The target is a putative toxin-antitoxin system toxin component, PIN family, from Chloroflexota.

Target sequence: MKVILDANVYVSYLLGRRSMGSVTQVVETCMANPQIELIVPPELLDEIRRTLLAKPYLRSRISSEDRTNLHDALVLIAHIPTPLAEILPLSRDPKDDYLLAHGLIEQVDYLVTGDDDLLALQRIDDLKIVSVPSFQSVLHNEIG

Starting minibinder: QSEDEEFEKLMDELYKKLKKKGYPDYYSIYNFLKKAYDEYKEEENSERKENMFKFLKNLLRRILKKL

The predicted pose of the binder on its target:
Amino acid sequence: MKVILDANVYVSYLLGRRSMGSVTQVVETCMANPQIELIVPPELLDEIRRTLLAKPYLRSRISSEDRTNLHDALVLIAHIPTPLAEILPLSRDPKDDYLLAHGLIEQVDYLVTGDDDLLALQRIDDLKIVSVPSFQSVLHNEIG
Amino acid sequence: QSEDEEFEKLMDELYKKLKKKGYPDYYSIYNFLKKAYDEYKEEENSERKENMFKFLKNLLRRILKKL
């Protein structure tokens, strides 16, 4: 199963216990289960980093050590596809949603997001666009 | 108890593999797992504690396979 989690899912995980639940379970299941291939585009790693550094309330709650530790774990365990700038050199606007582009190129099964604009698409071809609670149900049903 | 000892042995194996491979940031990976293990040891809810240990053990094994 190939999965992309959006940047805010990882940010929510780093904030810790917003949870009690679905974000932590989704992220940790995806990281630990060898039957799940996490797809982490370079643009996603950059967005996580920029988001954590740009907002004072995130900087005050998430240490640079916690950010670096997660980053290095993801680099070791995830599949990191070629950046879009190297795949799509012509006509592709770099402001296009890289999650959708990588999702289609890598034949990802699920894009997990809280972005209502993305969720409204529901799916594109075989790429299913789901919320964190919906994906937690998918994991429960398919992985046990 | 004996599962904790097994995990700690796997953590020692991770440290040795990271040092042998010369990863420049191998402390961050080790520290990620070490911090999570310390939190597991402090957790009082038995269901959460079991889930935390399952995550730690599976993640550590996955990392060791990549190295």

All structures here are modeled, and every effect on binding is a prediction, not a measurement.

## Round 1: Ser28Gly

Ser28Gly, in the binder's second helix, outperforms the starting design in silico and is kept. The serine lies against the target's Asn69 and Asp72 and hydrogen-bonds to the latter. Glycine bonds to Asp72 through its backbone instead, and the binder's Leu59 picks up the target's Ala32. Removing the side chain may let the helices sit closer.

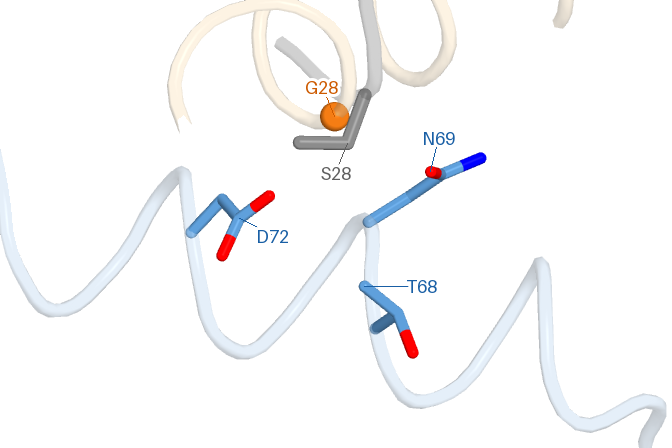
Ser28Gly beside the target's Thr68, Asn69 and Asp72, with the old side chain gray, the new one orange and target residues blue. These views use one predicted model apiece and draw its polar contacts as dashes; a bond that most other predictions lack is treated as absent in the text.

## Round 2: Gly28Tyr

Gly28Tyr is strongly disfavored by the calculation. Where glycine brings its backbone up to the target's Asp72, the tyrosine variant cannot be placed reliably at all. There is probably no room for a ring, and glycine stays.

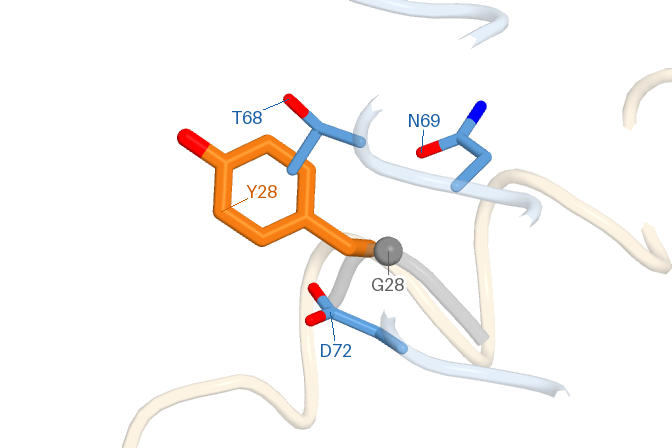
Gly28Tyr with the target's Thr68, Asn69 and Asp72.

## Round 3: Arg62Lys

Arg62Lys, in the third helix, comes out about level with the best design so far and is not kept. Arginine hydrogen-bonds to the target's backbone at Cys30, Met31, Asn33 and Ile36, around the end of a helix. Lysine retains only the Met31 bond and contact with Ala32. Elsewhere in the binder, Gly28 loses its bond and Arg48 gains one to the backbone of the target's Arg17. The arginine network seems to matter less than its appearance suggests.

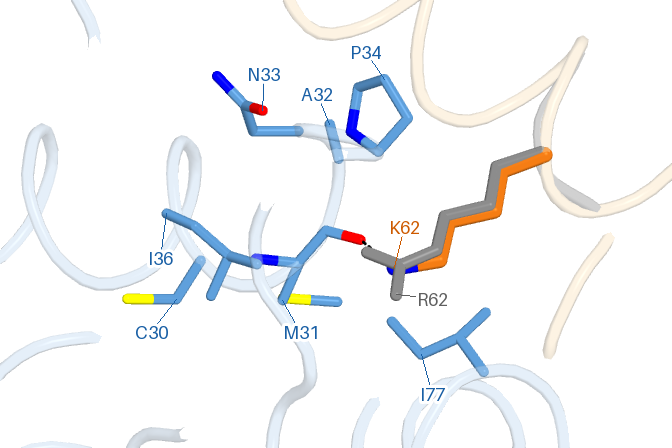
Arg62Lys with the target's Cys30 through Pro34, Ile36 and Ile77.

## Round 4: Ile29His

With Ile29His, in the second helix, the design underperforms in silico, so isoleucine remains. It rests against the target's Ala73 and Leu76. Histidine keeps Leu76 and hydrogen-bonds to the backbone of Asp72, but the binder's Gly28 loses its own bond to that aspartate. A polar ring may fit poorly against this largely nonpolar patch.

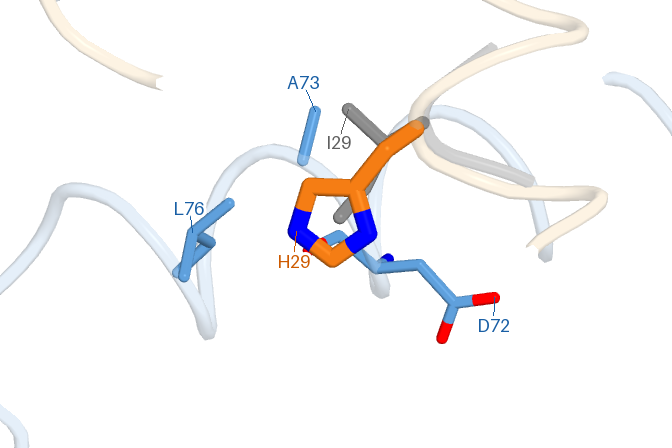
Ile29His with the target's Asp72, Ala73 and Leu76.

## Round 5: Asn51Leu and Arg62Met

Asn51Leu with Arg62Met makes no appreciable difference to the calculation, and neither is adopted. In the third helix, Asn51 only grazes the target's Met20, and leucine finds no lasting partner. Methionine at 62 gives up arginine's backbone bonds and leans on the target's Ala32 and Ile77. Nonpolar contact may make up for the lost bonds, though the paired edits leave that uncertain.

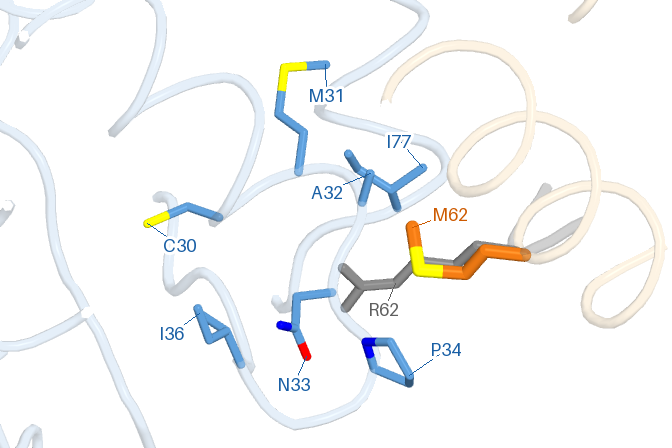
Arg62Met with the target's Cys30 through Pro34, Ile36 and Ile77.

## Round 6: Leu59Arg

Leu59Arg underperforms by a wide margin in silico and is discarded. Leucine, in the third helix, nestles among the target's Met31, Ala32 and Ile77, while arginine leaves the model without a dependable binding arrangement. The likely problem is the cost of burying a long, charged side chain among nonpolar ones.

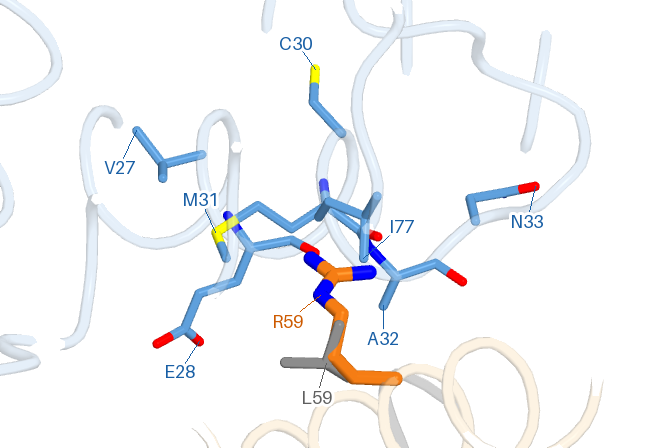
Leu59Arg, laid onto the earlier design's pose, with target residues including Met31, Ala32 and Ile77.

## Round 7: Asn51Tyr and Ile63Met

The calculation strongly favors Asn51Tyr with Ile63Met, and this becomes the best design so far. Tyrosine reaches surface that asparagine hardly touches, lying against the target's Met20 and Gln25 and hydrogen-bonding to Glu28. Farther along the third helix, methionine extends isoleucine's contact with the target's Leu76 to Ala73 and Ile77.

The binder's Phe32 also gains the target's Ala73, although Gly28 loses its backbone bond. Both longer side chains plausibly help by covering more surface, but their contributions cannot be separated here.

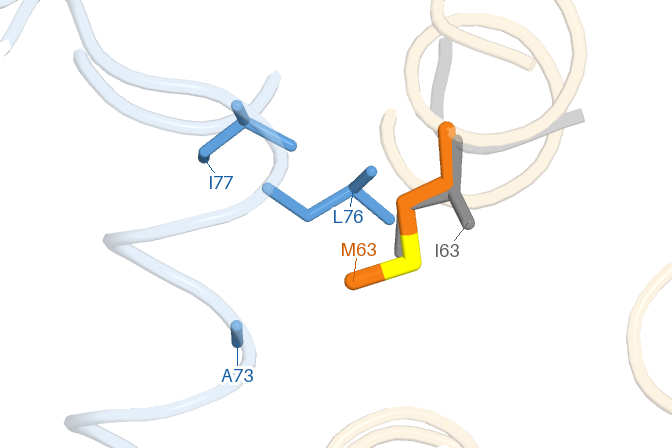
Ile63Met with the target's Ala73, Leu76 and Ile77.

## Round 8: Asn31Val and Tyr51Ala

Asn31Val together with Tyr51Ala is heavily disfavored by the calculation, and both are dropped. In the second helix, valine turns a glancing touch on the target's Asn69 into firmer contact. Alanine at 51 is too short to keep hold of the target's Met20, Gln25 or Glu28. That loss is the more obvious explanation, but valine, a poor helix former, could share the blame.

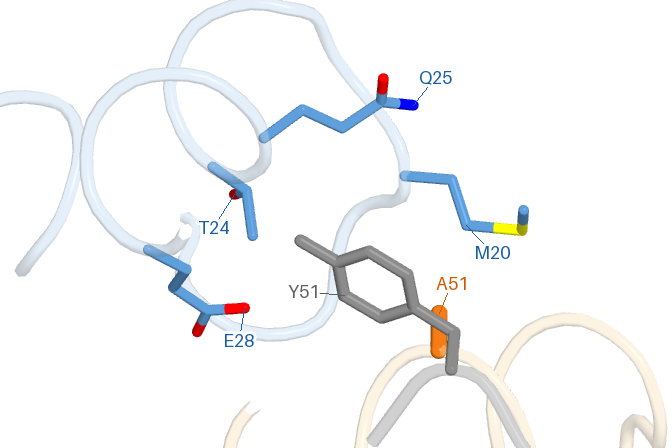
Tyr51Ala with the target's Met20, Thr24, Gln25 and Glu28.

## Round 9: Phe55Lys and Leu59Val

Combining Phe55Lys and Leu59Val in the third helix gives a design that underperforms badly in silico and is set aside. Phenylalanine spans the target's Glu28 and Ala32, whereas lysine keeps Glu28, leaves Ala32 and hydrogen-bonds to Thr29. Valine still meets the target's Met31 and adds Ala32, but falls short of Ile77. Either edit could be responsible, since each thins the hydrophobic middle of the interface.

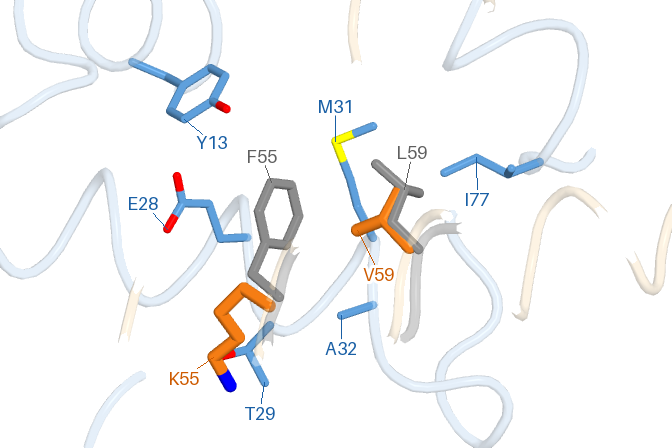
Phe55Lys and Leu59Val with target residues including Glu28, Thr29, Met31, Ala32 and Ile77.

## Round 10: Ala36Leu, Arg48Tyr and Arg62Met

Ala36Leu, Arg48Tyr and Arg62Met are sharply disfavored by the calculation as a set, and none is retained. Beforehand, Ala36 in the second helix just brushes the target's Arg17, Arg48 in the third touches its Met20 and bonds to its Arg18 backbone, and Arg62 makes its usual backbone bonds. Afterward there is no trustworthy pose to inspect. Since Arg62Met was tolerated in round 5, suspicion falls on the added bulk at 36 or the ring at 48.

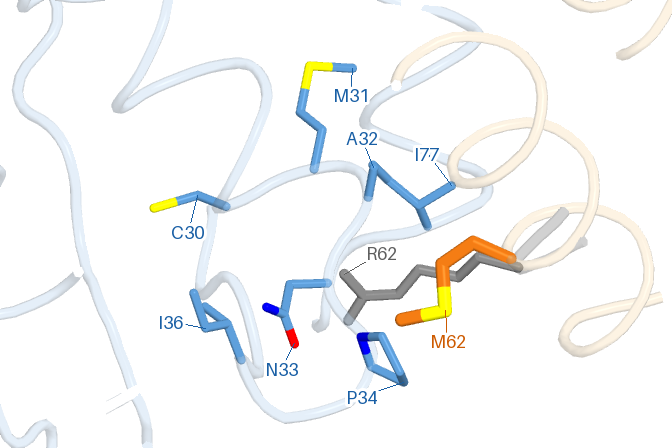
Arg62Met with the target's Cys30 through Pro34, Ile36 and Ile77.

## Round 11: Arg48Asn, Phe55Tyr and Arg62Leu

Arg48Asn, Phe55Tyr and Arg62Leu leave the predicted result essentially unchanged and are not taken forward. Asparagine loses the bond to the target's Arg18 and only skims Met20. Tyrosine covers the target's Glu28 and Ala32 as phenylalanine does, and leucine trades the backbone bonds for contact with its Ile77. Neither arginine appears indispensable.

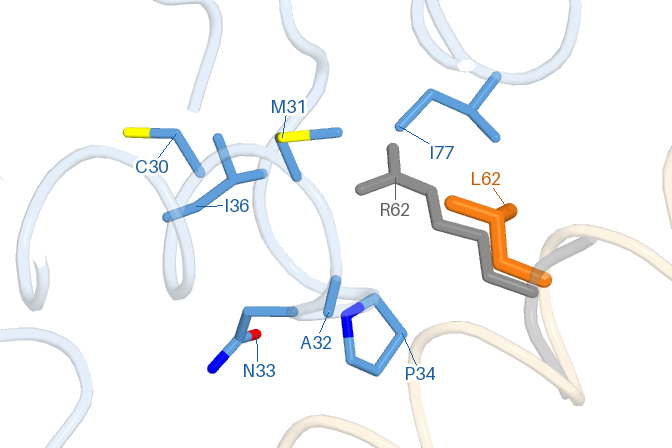
Arg62Leu with the target's Cys30 through Pro34, Ile36 and Ile77.

## Round 12: Gly28Thr

Gly28Thr underperforms the best design so far in silico, so glycine is retained. At this stage glycine has little contact with the target's Asn69 and Asp72. Threonine touches Thr68 and Asp72 and hydrogen-bonds to the aspartate, so the contacts alone do not explain the setback. With serine and tyrosine also trailing glycine, close approach may be worth more here than a side-chain bond.

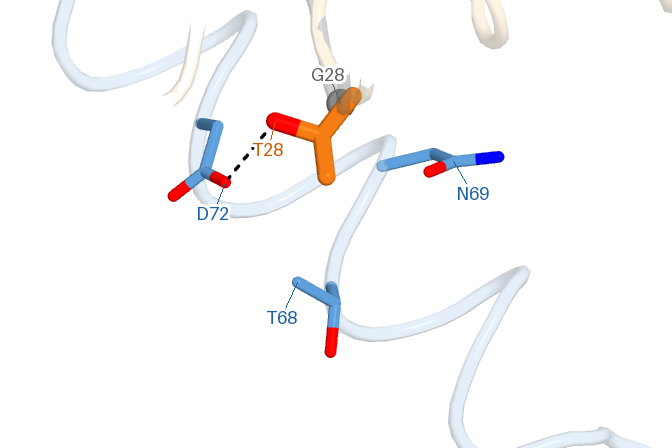
Gly28Thr with the target's Thr68, Asn69 and Asp72.

## Round 13: Phe32Leu

The calculation strongly disfavors Phe32Leu, and the ring stays. From the second helix, phenylalanine reaches the target's Met31, Asn69, Leu70 and Ala73, while leucine holds only Asn69. A new contact between the binder's Leu67 and the target's Leu76 does not compensate. Being hydrophobic is apparently not enough, and the side chain needs the size and shape to fill this pocket.

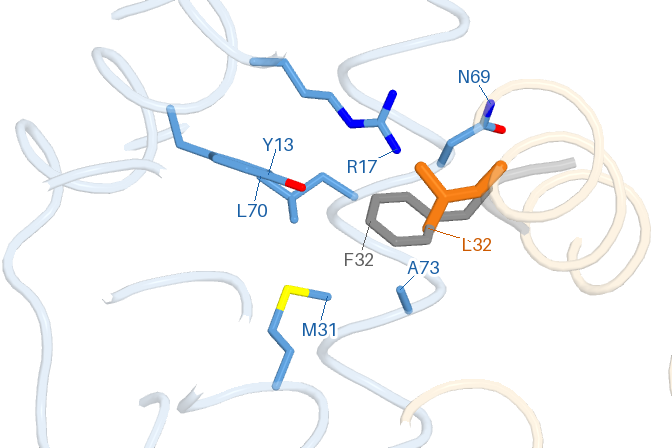
Phe32Leu with target residues including Met31, Asn69, Leu70 and Ala73.

## Round 14: Tyr51Arg

Tyr51Arg performs about equally in silico and is not adopted. Arginine loses tyrosine's contact with the target's Gln25 and its bond to Glu28, but still lies along Met20. Set beside the alanine variant, this suggests that reaching Met20 matters more than the ring or its hydrogen bond.

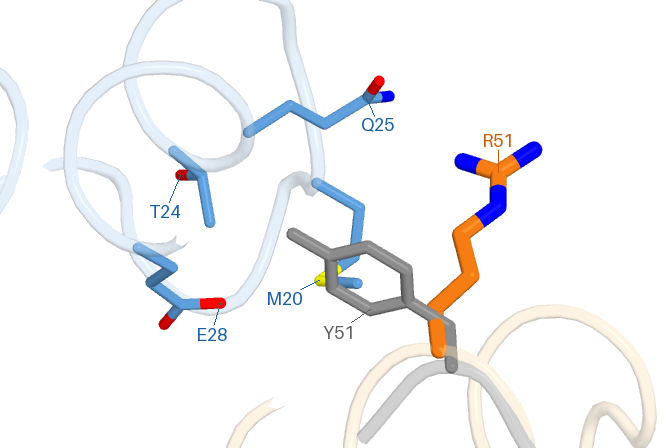
Tyr51Arg with the target's Met20, Thr24, Gln25 and Glu28.

## Round 15: Glu39Asp and Arg48Lys

Glu39Asp with Arg48Lys is neither favored nor disfavored by the calculation, so the design stays as it is. The shorter acid, in the second helix, shifts its salt bridge from the target's Arg17 to Arg18. Lysine keeps the target's Met20 but loses the bond to the Arg18 backbone. Both edits preserve charge, which this loop seems to accommodate easily.

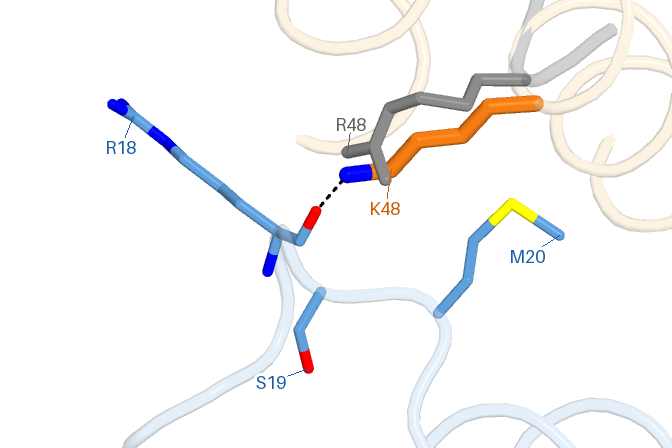
Arg48Lys with the target's Arg18, Ser19 and Met20.

## Round 16: Phe55Tyr and Asn58Gln

The calculation rates Phe55Tyr with Asn58Gln on a par with the best design so far, and the pair is not kept. Tyrosine again covers the target's Glu28 and Ala32, and glutamine, a turn along the helix, touches Ala32 just as asparagine does. The binder's Leu59 gains that alanine, while Tyr51 loses the target's Gln25. Similar chemistry on much the same surface probably explains the tie.

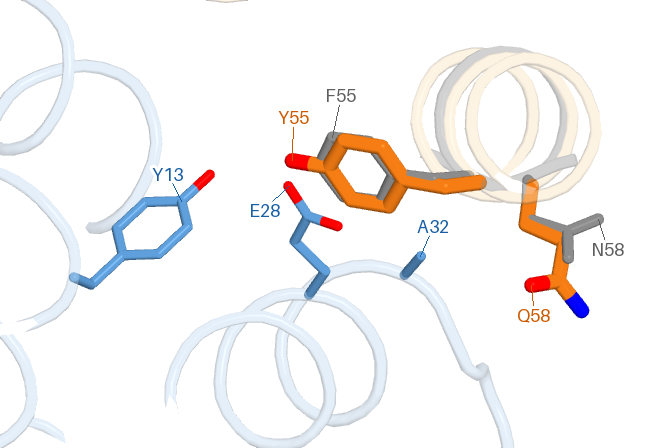
Phe55Tyr and Asn58Gln with the target's Tyr13, Glu28 and Ala32.

## Round 17: Tyr26Leu, Ile29Ala and Leu67Ala

Tyr26Leu, Ile29Ala and Leu67Ala together outperform the best design so far in silico and are carried forward. In the loop before the second helix, leucine meets the target's Asp72 and Val75, where tyrosine has no stable contact. Alanine at 29 keeps the target's Asp72 and Leu76, and the binder's terminal residue 67 hardly reaches Leu76 in either form.

The binder's Leu18 now joins the target's Leu76, Gly28 regains its backbone bond, and Asp25 no longer sits near the like-charged target Asp72. A smaller residue at 29 may let this region settle closer, but no edit can be credited individually.

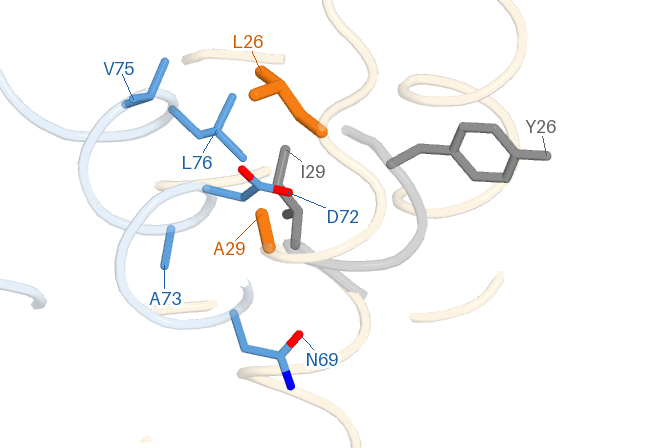
Ile29Ala and Tyr26Leu with the target's Asn69, Asp72, Ala73, Val75 and Leu76.

## The resulting design

The round 17 design is the best overall, carrying Tyr26Leu, Ser28Gly, Ile29Ala, Asn51Tyr, Ile63Met and Leu67Ala. It far outperforms the start in silico, and its interface is modeled with confidence.

Final sequence: QSEDEEFEKLMDELYKKLKKKGYPDLYGAYNFLKKAYDEYKEEENSERKEYMFKFLKNLLRRMLKKA

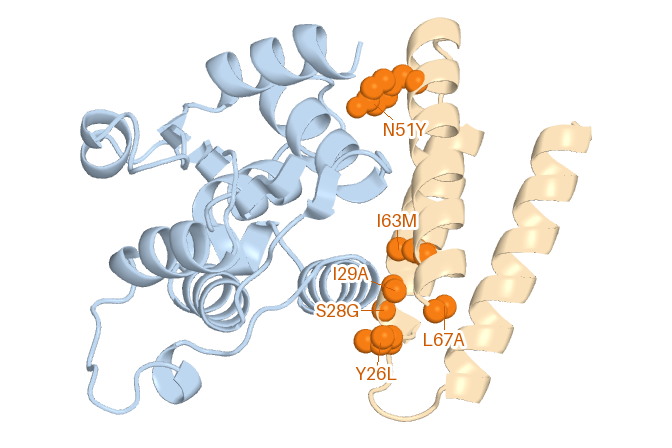
The final complex, with the target pale blue, the binder pale orange and side chains that differ from the start as orange spheres.

## What this target wants

The predictions favor hydrophobic coverage of the target's Met31, Ala32, Leu70, Ala73, Leu76 and Ile77. On the binder, Phe32 and Leu59 have the clearest support, since single edits at either position are very costly. A ring at 55, phenylalanine or tyrosine, and methionine at 63 accompany them, though neither position was tested alone.

Facing the target's Asp72, the calculation prefers glycine at binder position 28, and the best design flanks it with Leu26 and a small Ala29. Position 51 appears to need a side chain long enough to reach the target's Met20, with tyrosine and arginine both serving.

The polar positions look more forgiving. The binder's Lys35 and Glu39 pair with the target's Asp66 and Arg17, although Lys35 was never varied. Binder positions 48 and 62 accept several replacements despite losing hydrogen bonds.

The predictions argue against bulk at 28, histidine at 29, shrinking Phe32, a positive charge at 59, and giving up nonpolar contact at 55 and 59 together. An extra hydrogen bond does not rescue a poor fit in these models.